Q: The target is 7,8-dihydroneopterin aldolase from unclassified Candidatus Melainabacteria: MSSIELKESTNHIEKPLNKKVKCTAINVHNIPCYCSIGIHSEEKKLGQKLFIDVHVDVASDKLTNSDDINDTFSYVDIYKTVQRIAQSKPHSLIETLAEDLALSFLQHSFVLKARVIVRKPHIPFPEFQGDVSVEVERTK

The starting nanobody, numbered sequentially rather than by an antibody scheme, is: QVQLQESGGGLVQAGGSLRLSCAVSGITFSDYIYYWYRQAPGKQRELVAIIFIFDITNYADSAKGRFTISRDNTKNTVYLQMDNLKPEDTAVYYCNAERANDKYWGQGTQVTVSS

Predicted structure:
């Protein structure tokens, strides 16, 4: 009886040791990109202009004490990843793009959590002047 | 005063090459995203190529593999190298600089490709 409860408690709360993992948040706002979303019109050869916010938590021990950007994960990596994923293929919905971005960031061993907001400005609704956004947050 | 001045247009035979230049003054050159647009007679202006910060580029399908956008931060100049030109590339080509709410246009340079 007690051994069974201990095993399930231990498995469910493995975080109690916290591992002394220090996290650093890296945020990049308002990244412009062009992405083919859904059914496009003839005049949109590069796809739609979108704006993307990225917020990632990275393990701080992977951010070396040196300023050597080649040894770390930085805002440059975030900007480049956004452009690569946005240009890689058409996406059916901005939700799919947001999902693909978040999952791509999590493939980095340094990244523990990724939150992505995709904003689509200038929706072609009559007299609508707002925008639409989708937010996805994923953790390892 | 902000100025974007395109040059390098002209008449060229199909299959030929041209390099367009856009000289930029009056802004901090490296802070902007640069675009090349073109507009053929009777058609809407279309985006051809983009150079983002960190020199990341993107191209319209009609330009991919034939055109190359680049820039030189020491000369404050954006380039469009156009190779294997076709008659359908005939248009006025415009340089555009954009940062947040700042948007500036050049006056355009004519490119004419004869068959």
């Amino acid at each position: 009886m007690s051994s069974i409860e201990l095993k399930e408690s231990t498995n469910h709360i493995e975080k109690p040791l916290n591992k002394k993992v220090k996290c650093t948040a890296i945020n990049v706002h308002n990244i412009p990109c062009y992405c083919s979303i859904g059914i496009h019109s003839e005049e949109k050869k590069l796809g739609q202009k979108l704006f993307i916010d990225v917020h990632v938590d990275v393990a701080s021990d992977k951010l070396t004490n040196s300023d050597d950007i080649n040894d770390t994960f930085s805002y440059v990596d975030i900007y480049k990843t956004v452009q690569r994923i946005a240009q890689s293929k058409p996406h059916s919905l901005i939700e799919t793009l947001a999902e693909d971005l978040a999952l791509s960031f999590l493939q980095h061993s340094f990244v523990l959590k990724a939150r992505v907001i995709v904003r689509k400005p200038h929706i072609p609704f009559p007299e609508f002047q707002g925008d639409v956004s989708v937010e996805v947050e994923r953790t390892k | 005063q902000v100025q974007l001045q395109e040059s390098g247009g002209g008449l060229v035979q199909a299959g030929g090459s041209l390099r367009l230049s856009c000289a930029v003054s009056g802004i901090t050159f490296s802070d902007y995203i640069y675009y090349w647009y073109r507009q053929a007679p009777g058609k809407q202006r279309e985006l051809v190529a983009i150079i983002f910060i960190f020199d990341i580029t993107n191209y319209a399908d009609s330009a991919k593999g034939r055109f190359t956008i680049s820039r030189d931060n020491t000369k404050n100049t954006v380039y469009l190298q156009m190779d294997n030109l076709k008659p359908e590339d005939t248009a006025v080509y415009y340089c555009n600089a954009e940062r947040a709410n700042d948007k500036y246009w050049g006056q355009g340079t004519q490119v004419t490709v004869s068959s």

Every structure here is computed rather than measured, as is every gain, loss or neutral result.

What does F52I+N58H do in the binder's CDR2?

A: It is predicted to be severely damaging. In the starting design, F52 rests against the target's P32, Y79 and Q83, and N58 against its L46 and Q87. The mutant cannot be placed reliably, so neither substitution can be singled out. The starting design remains the current lead.

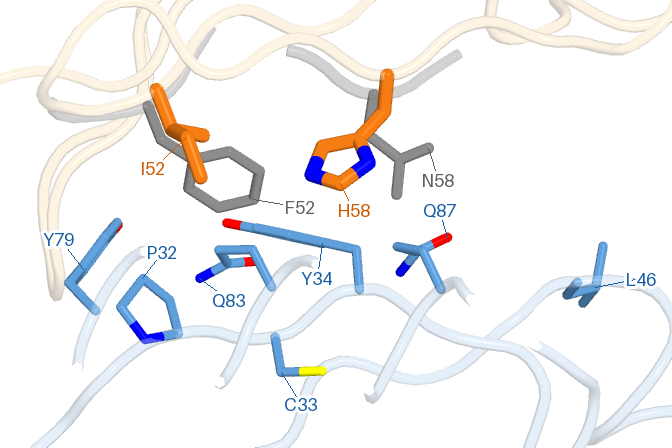
F52I+N58H near target P32, L46, Y79 and Q87, with old side chains gray, new ones orange and target residues blue. In every panel, a dashed line is a polar contact in that particular model; only those that persist from model to model count as bonds in the text.

Q: How does F52R+I53L fare?

A: The modelled interface deteriorates sharply, leaving no dependable binding mode. Both original residues lean on target Y79. Leucine is a mild change, so the likelier problem is a charged arginine where an aromatic ring meets the target.

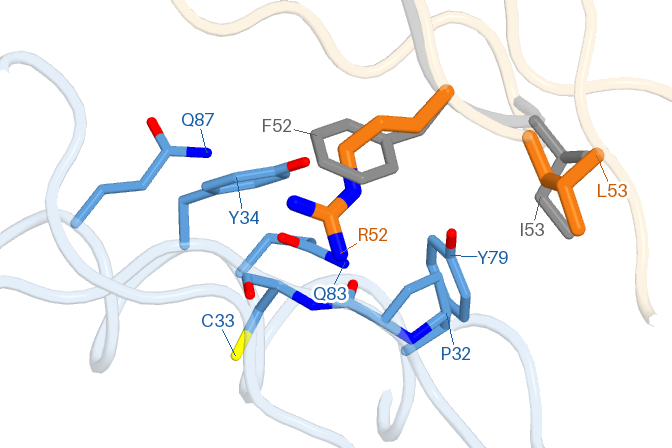
F52R+I53L overlaid on the earlier pose, beside target P32, Y79 and Q83.

Q: What about I53L+A100N?

A: This pair is predicted to be advantageous and becomes the current lead. L53 meets target Y79 as isoleucine does. In CDR3, where alanine has no stable partner, N100 grazes target N30, while binder F52 loses touch with target P32. The longer, polar asparagine may help, but its effect cannot be separated from leucine's.

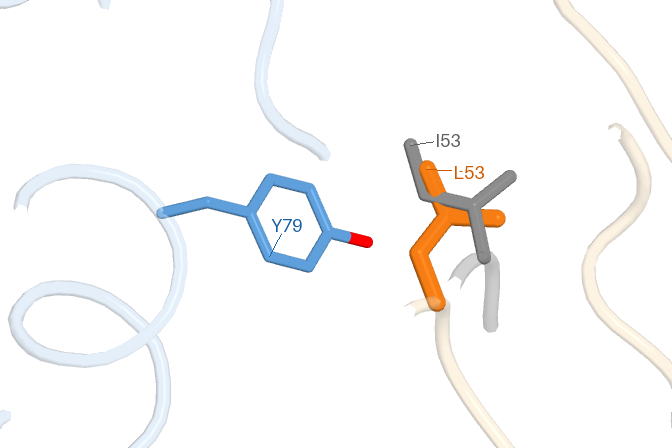
I53L beside target Y79.

Q: Building on that, what does L53V+I56M do?

A: Heavy damage is predicted, and the mutant's placement is uncertain. In the current lead, L53 touches target Y79, and I56 lies along the target helix at Y79, K80 and Q83. A long, flexible methionine may fit there less well than a compact, branched residue.

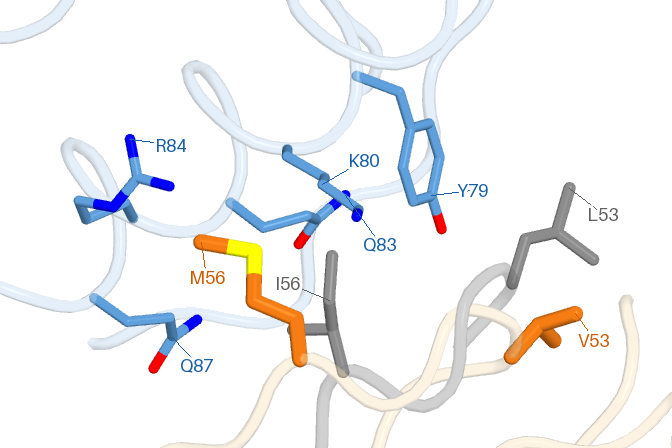
L53V+I56M with target Y79, K80 and Q83.

Q: And F52G+F54Q?

A: The modelled interface deteriorates greatly, with no trustworthy arrangement. F52 normally covers target Y79 and Q83, and F54 covers target V76, Y79 and K80. Removing both rings probably strips away much of the nonpolar surface facing the helix.

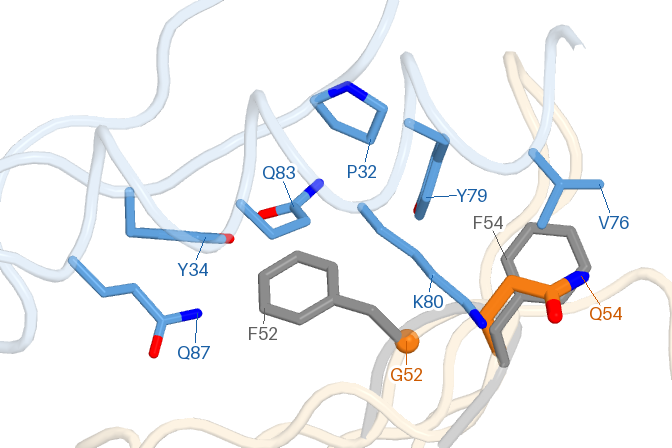
F52G+F54Q overlaid on the earlier pose, near target V76, Y79 and Q83.

Q: What happens with L53I+T57N?

A: It is predicted to be strongly damaging, and its contacts cannot be assigned. Position 53, beside target Y79, merely regains its starting residue, which casts suspicion on T57N. Yet T57 only brushes target Q87, so the contacts do not explain so large a loss.

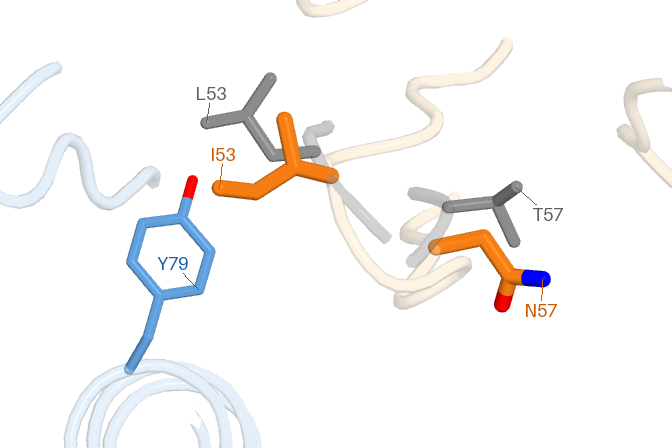
L53I+T57N with target Y79.

Q: How does Y35Q+I56N compare with the current lead?

A: The modelled interface deteriorates badly, and no clear docking emerges. Y35 in CDR1 ordinarily sits against target Y34, and I56 against the helix. Polar amides may be poor replacements at these packing sites, though either change could dominate.

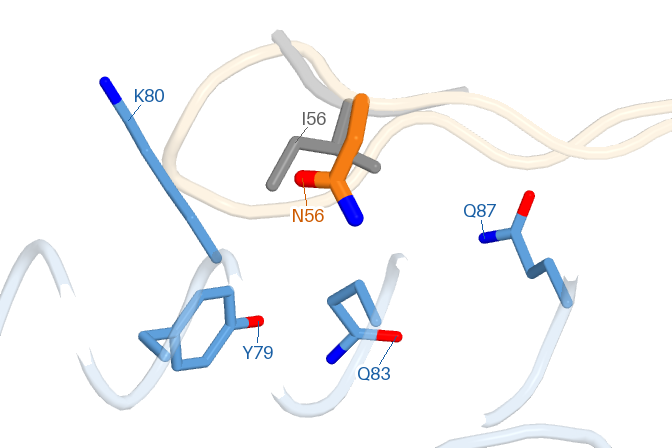
I56N overlaid on the earlier pose, near target Y79, K80 and Q83.

Q: What is the result for I33L+F52I?

A: The prediction is severe damage. L33 loses the contact that I33 makes with target P32, while I52 still reaches target Y79 and Q83. Binder Y35 gains a hydrogen bond to target Y34, N58 bonds to that residue's backbone, and binder A60 meets target L46. These gains apparently cannot offset losing the P32 contact, the ring at 52, or both.

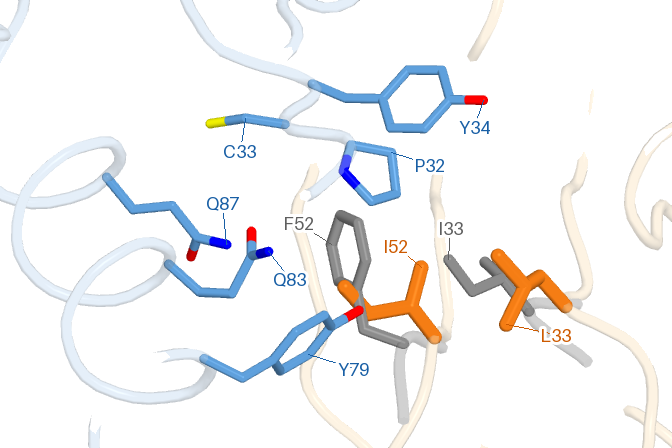
I33L+F52I with target P32, Y34, Y79 and Q83.

Q: What about F54G+E98D?

A: This is predicted to be highly damaging, with no reliable complex. In the current lead, F54 lies on target V76, Y79 and K80, and E98 in CDR3 forms a salt bridge with target K49. Glycine removes the ring, and aspartate keeps the charge but may lack the reach.

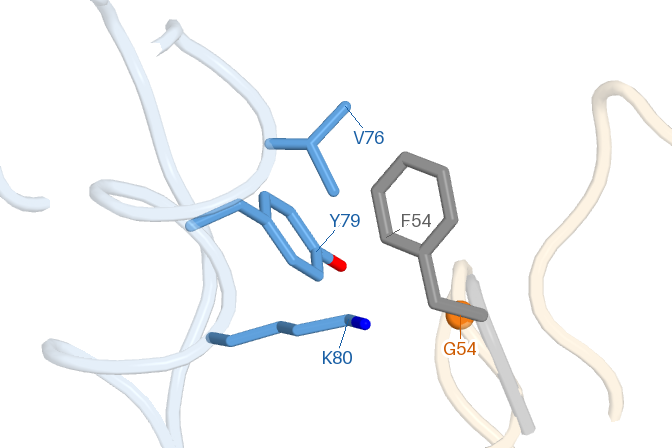
F54G overlaid on the earlier pose, beside target V76, Y79 and K80.

Q: And L53F+N58R?

A: The modelled interface deteriorates steeply, and the binder's position is unresolved. Both side chains grow, at 53 beside target Y79 and at 58 beside target L46 and Q87. Arginine's length and charge may be unwelcome where a small, neutral amide fits.

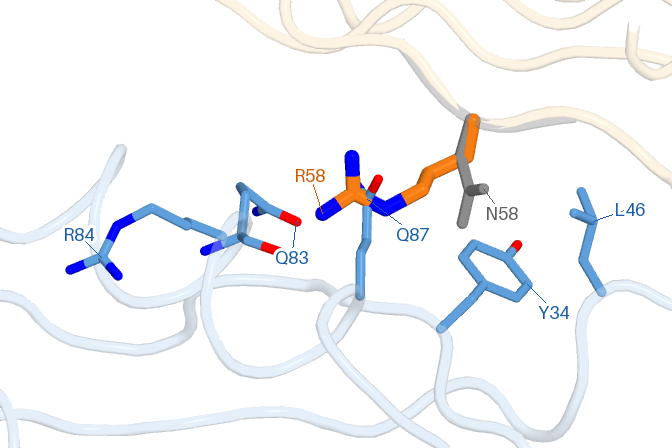
N58R overlaid on the earlier pose, near target Y34, L46 and Q87.

Q: What does Y35V+Y59F do?

A: It is predicted to be tolerated, with little net change, so the current lead stays. V35 gives up the contact with target Y34, and F59 skims target L46 as tyrosine does. Binder F52 now touches Y34 and binder E98 hydrogen-bonds to it, although binder I50 loses L46. The ring at 35 seems dispensable here, perhaps because other residues compensate.

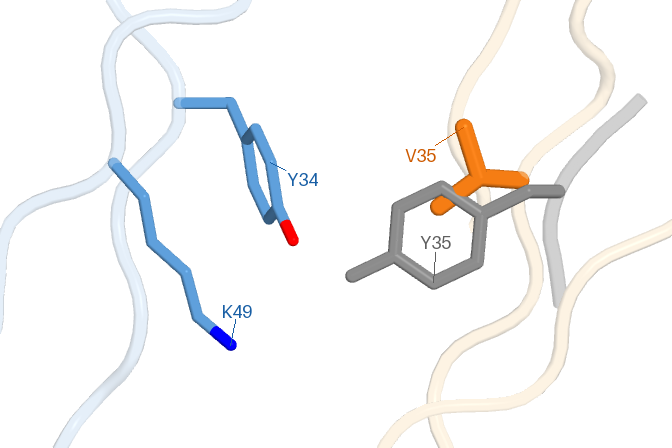
Y35V with target Y34 and K49.

Q: How about F52Y+L53F?

A: The modelled interface holds about level, and the pair is not carried forward. Y52 keeps target Y79 and Q83 and, along with binder N58, gains a hydrogen bond to the backbone of target Y34. F53 still meets Y79. Since phenylalanine fits here, arginine looks the likelier cause of the L53F+N58R result.

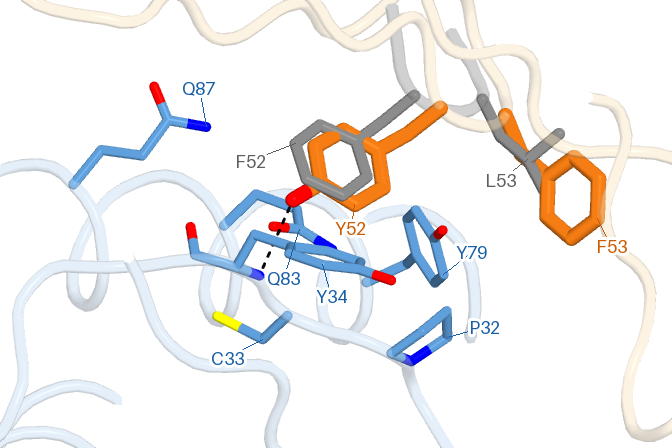
F52Y+L53F with target Y34, Y79 and Q83.

Q: What comes of F54Y+I56R?

A: A large deterioration of the modelled interface, with no credible placement. Both original residues lie against target Y79 and K80. Arginine could be repelled by that lysine, and tyrosine's hydroxyl may be awkward near target V76, but neither change is tested alone.

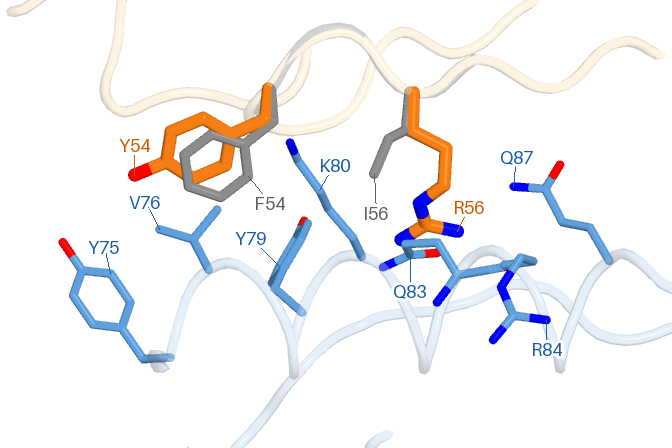
F54Y+I56R overlaid on the earlier pose, near target V76, Y79, K80 and R84.

Q: And I56F+N58K?

A: It is predicted to be very damaging, and the new contacts are unknown. Phenylalanine may be too bulky for I56's place on the helix, while lysine brings a charge to N58's site by target L46 and Q87.

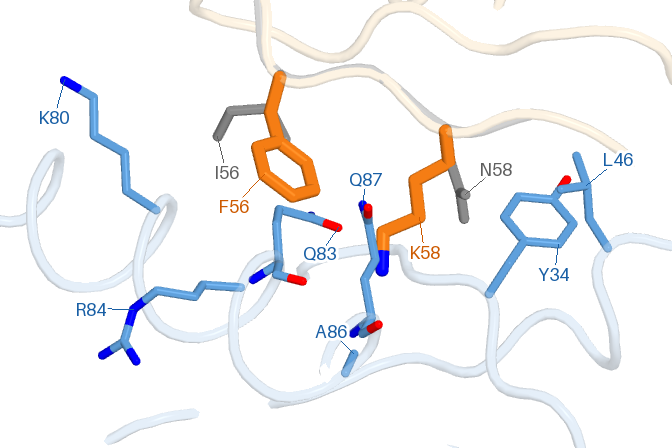
I56F+N58K overlaid on the earlier pose, near target L46, K80, Q83 and Q87.

Q: How does F52Y+L53V turn out?

A: The predictions find it tolerated, roughly matching the current lead without replacing it. Y52 again bonds to the backbone of target Y34 while keeping target Y79 and Q83, and V53 retains Y79. Valine's acceptability here points to methionine as the probable trouble in L53V+I56M.

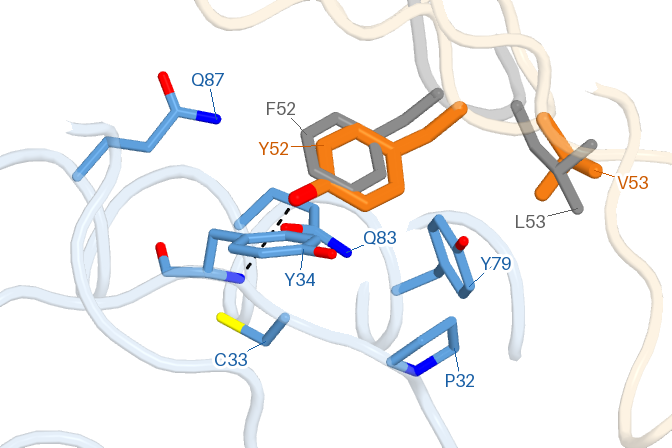
F52Y+L53V with target Y34, Y79 and Q83.

Q: What about I56T+N58H?

A: The modelled interface deteriorates severely, with no well-defined binding mode. Threonine keeps isoleucine's branching but offers the helix less nonpolar surface. Histidine's ring may fit poorly by target L46 and Q87, although both mutants containing it carry another change.

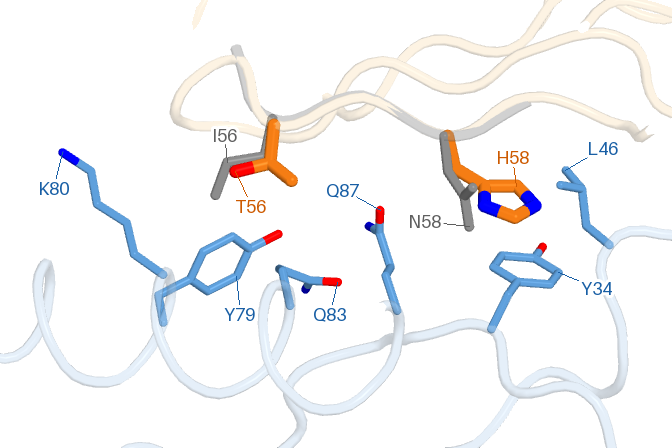
I56T+N58H overlaid on the earlier pose, near target L46, Y79, Q83 and Q87.

Q: And I56V+N58Q?

A: The modelled interface improves, making this the current lead. V56 keeps target Q83 but lets go of Y79 and K80. Q58 retains target L46 and Q87 and adds a hydrogen bond to the backbone of target Y34, while binder F54 picks up target Y75. Glutamine's extra reach may supply the bond and the smaller valine may let the loop settle, but the credit belongs to the pair.

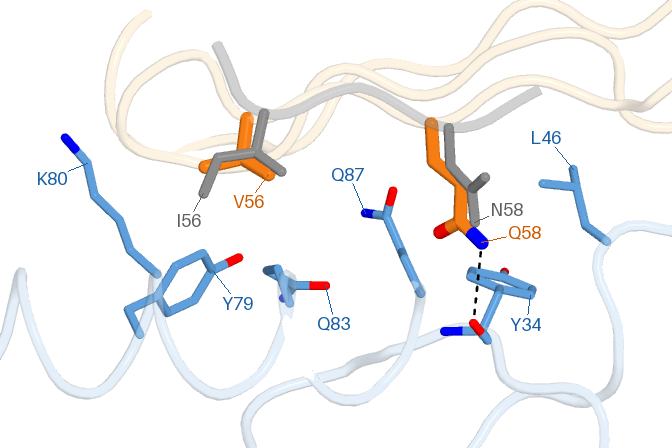
I56V+N58Q with target Y34, L46, Q83 and Q87.

Q: Which design comes out best overall?

A: The one carrying I53L+I56V+N58Q+A100N, which is predicted to be far better than the start, with moderate confidence in its modelled interface: QVQLQESGGGLVQAGGSLRLSCAVSGITFSDYIYYWYRQAPGKQRELVAIIFLFDVTQYADSAKGRFTISRDNTKNTVYLQMDNLKPEDTAVYYCNAERNNDKYWGQGTQVTVSS

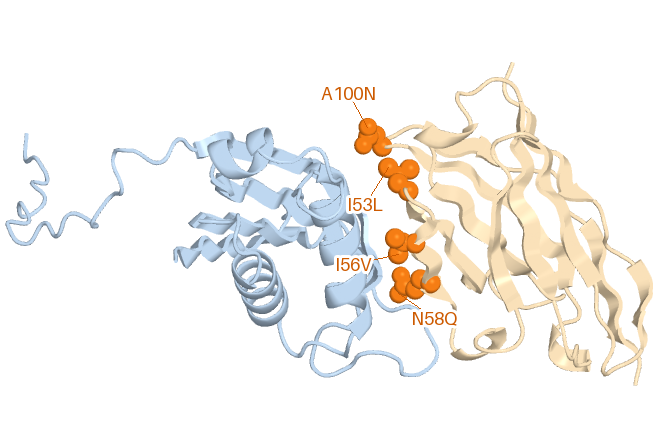
The final complex, with the target pale blue, the binder pale orange and side chains that differ from the start as orange spheres.

Q: What does this target want from a binder?

A: The predictions favor a largely nonpolar CDR2 against the target helix around Y79. That means phenylalanine or tyrosine at binder position 52, phenylalanine at 54 over target Y75, V76 and Y79, and compact valine or isoleucine at 56. Position 53 accepts several hydrophobic shapes. At 58 they favor a neutral amide, with glutamine reaching the backbone of target Y34.

Around this core in the final model, binder I33 meets target P32, binder L47 and I50 cover target Y34 and L46, and binder Y35 adds an apparently replaceable contact with Y34. Polar links run from binder E98 to target K49, from N100 to target N30, and from the T57 backbone to target Q87.

The predictions disfavor mutants that lose the ring at 52, replace F54, put long, bulky or polar residues at 56, or place histidine, lysine or arginine at 58. Extra hydrogen bonds alone do not guarantee a predicted gain. Because all the substitutions come in pairs, these preferences for individual positions remain inferences.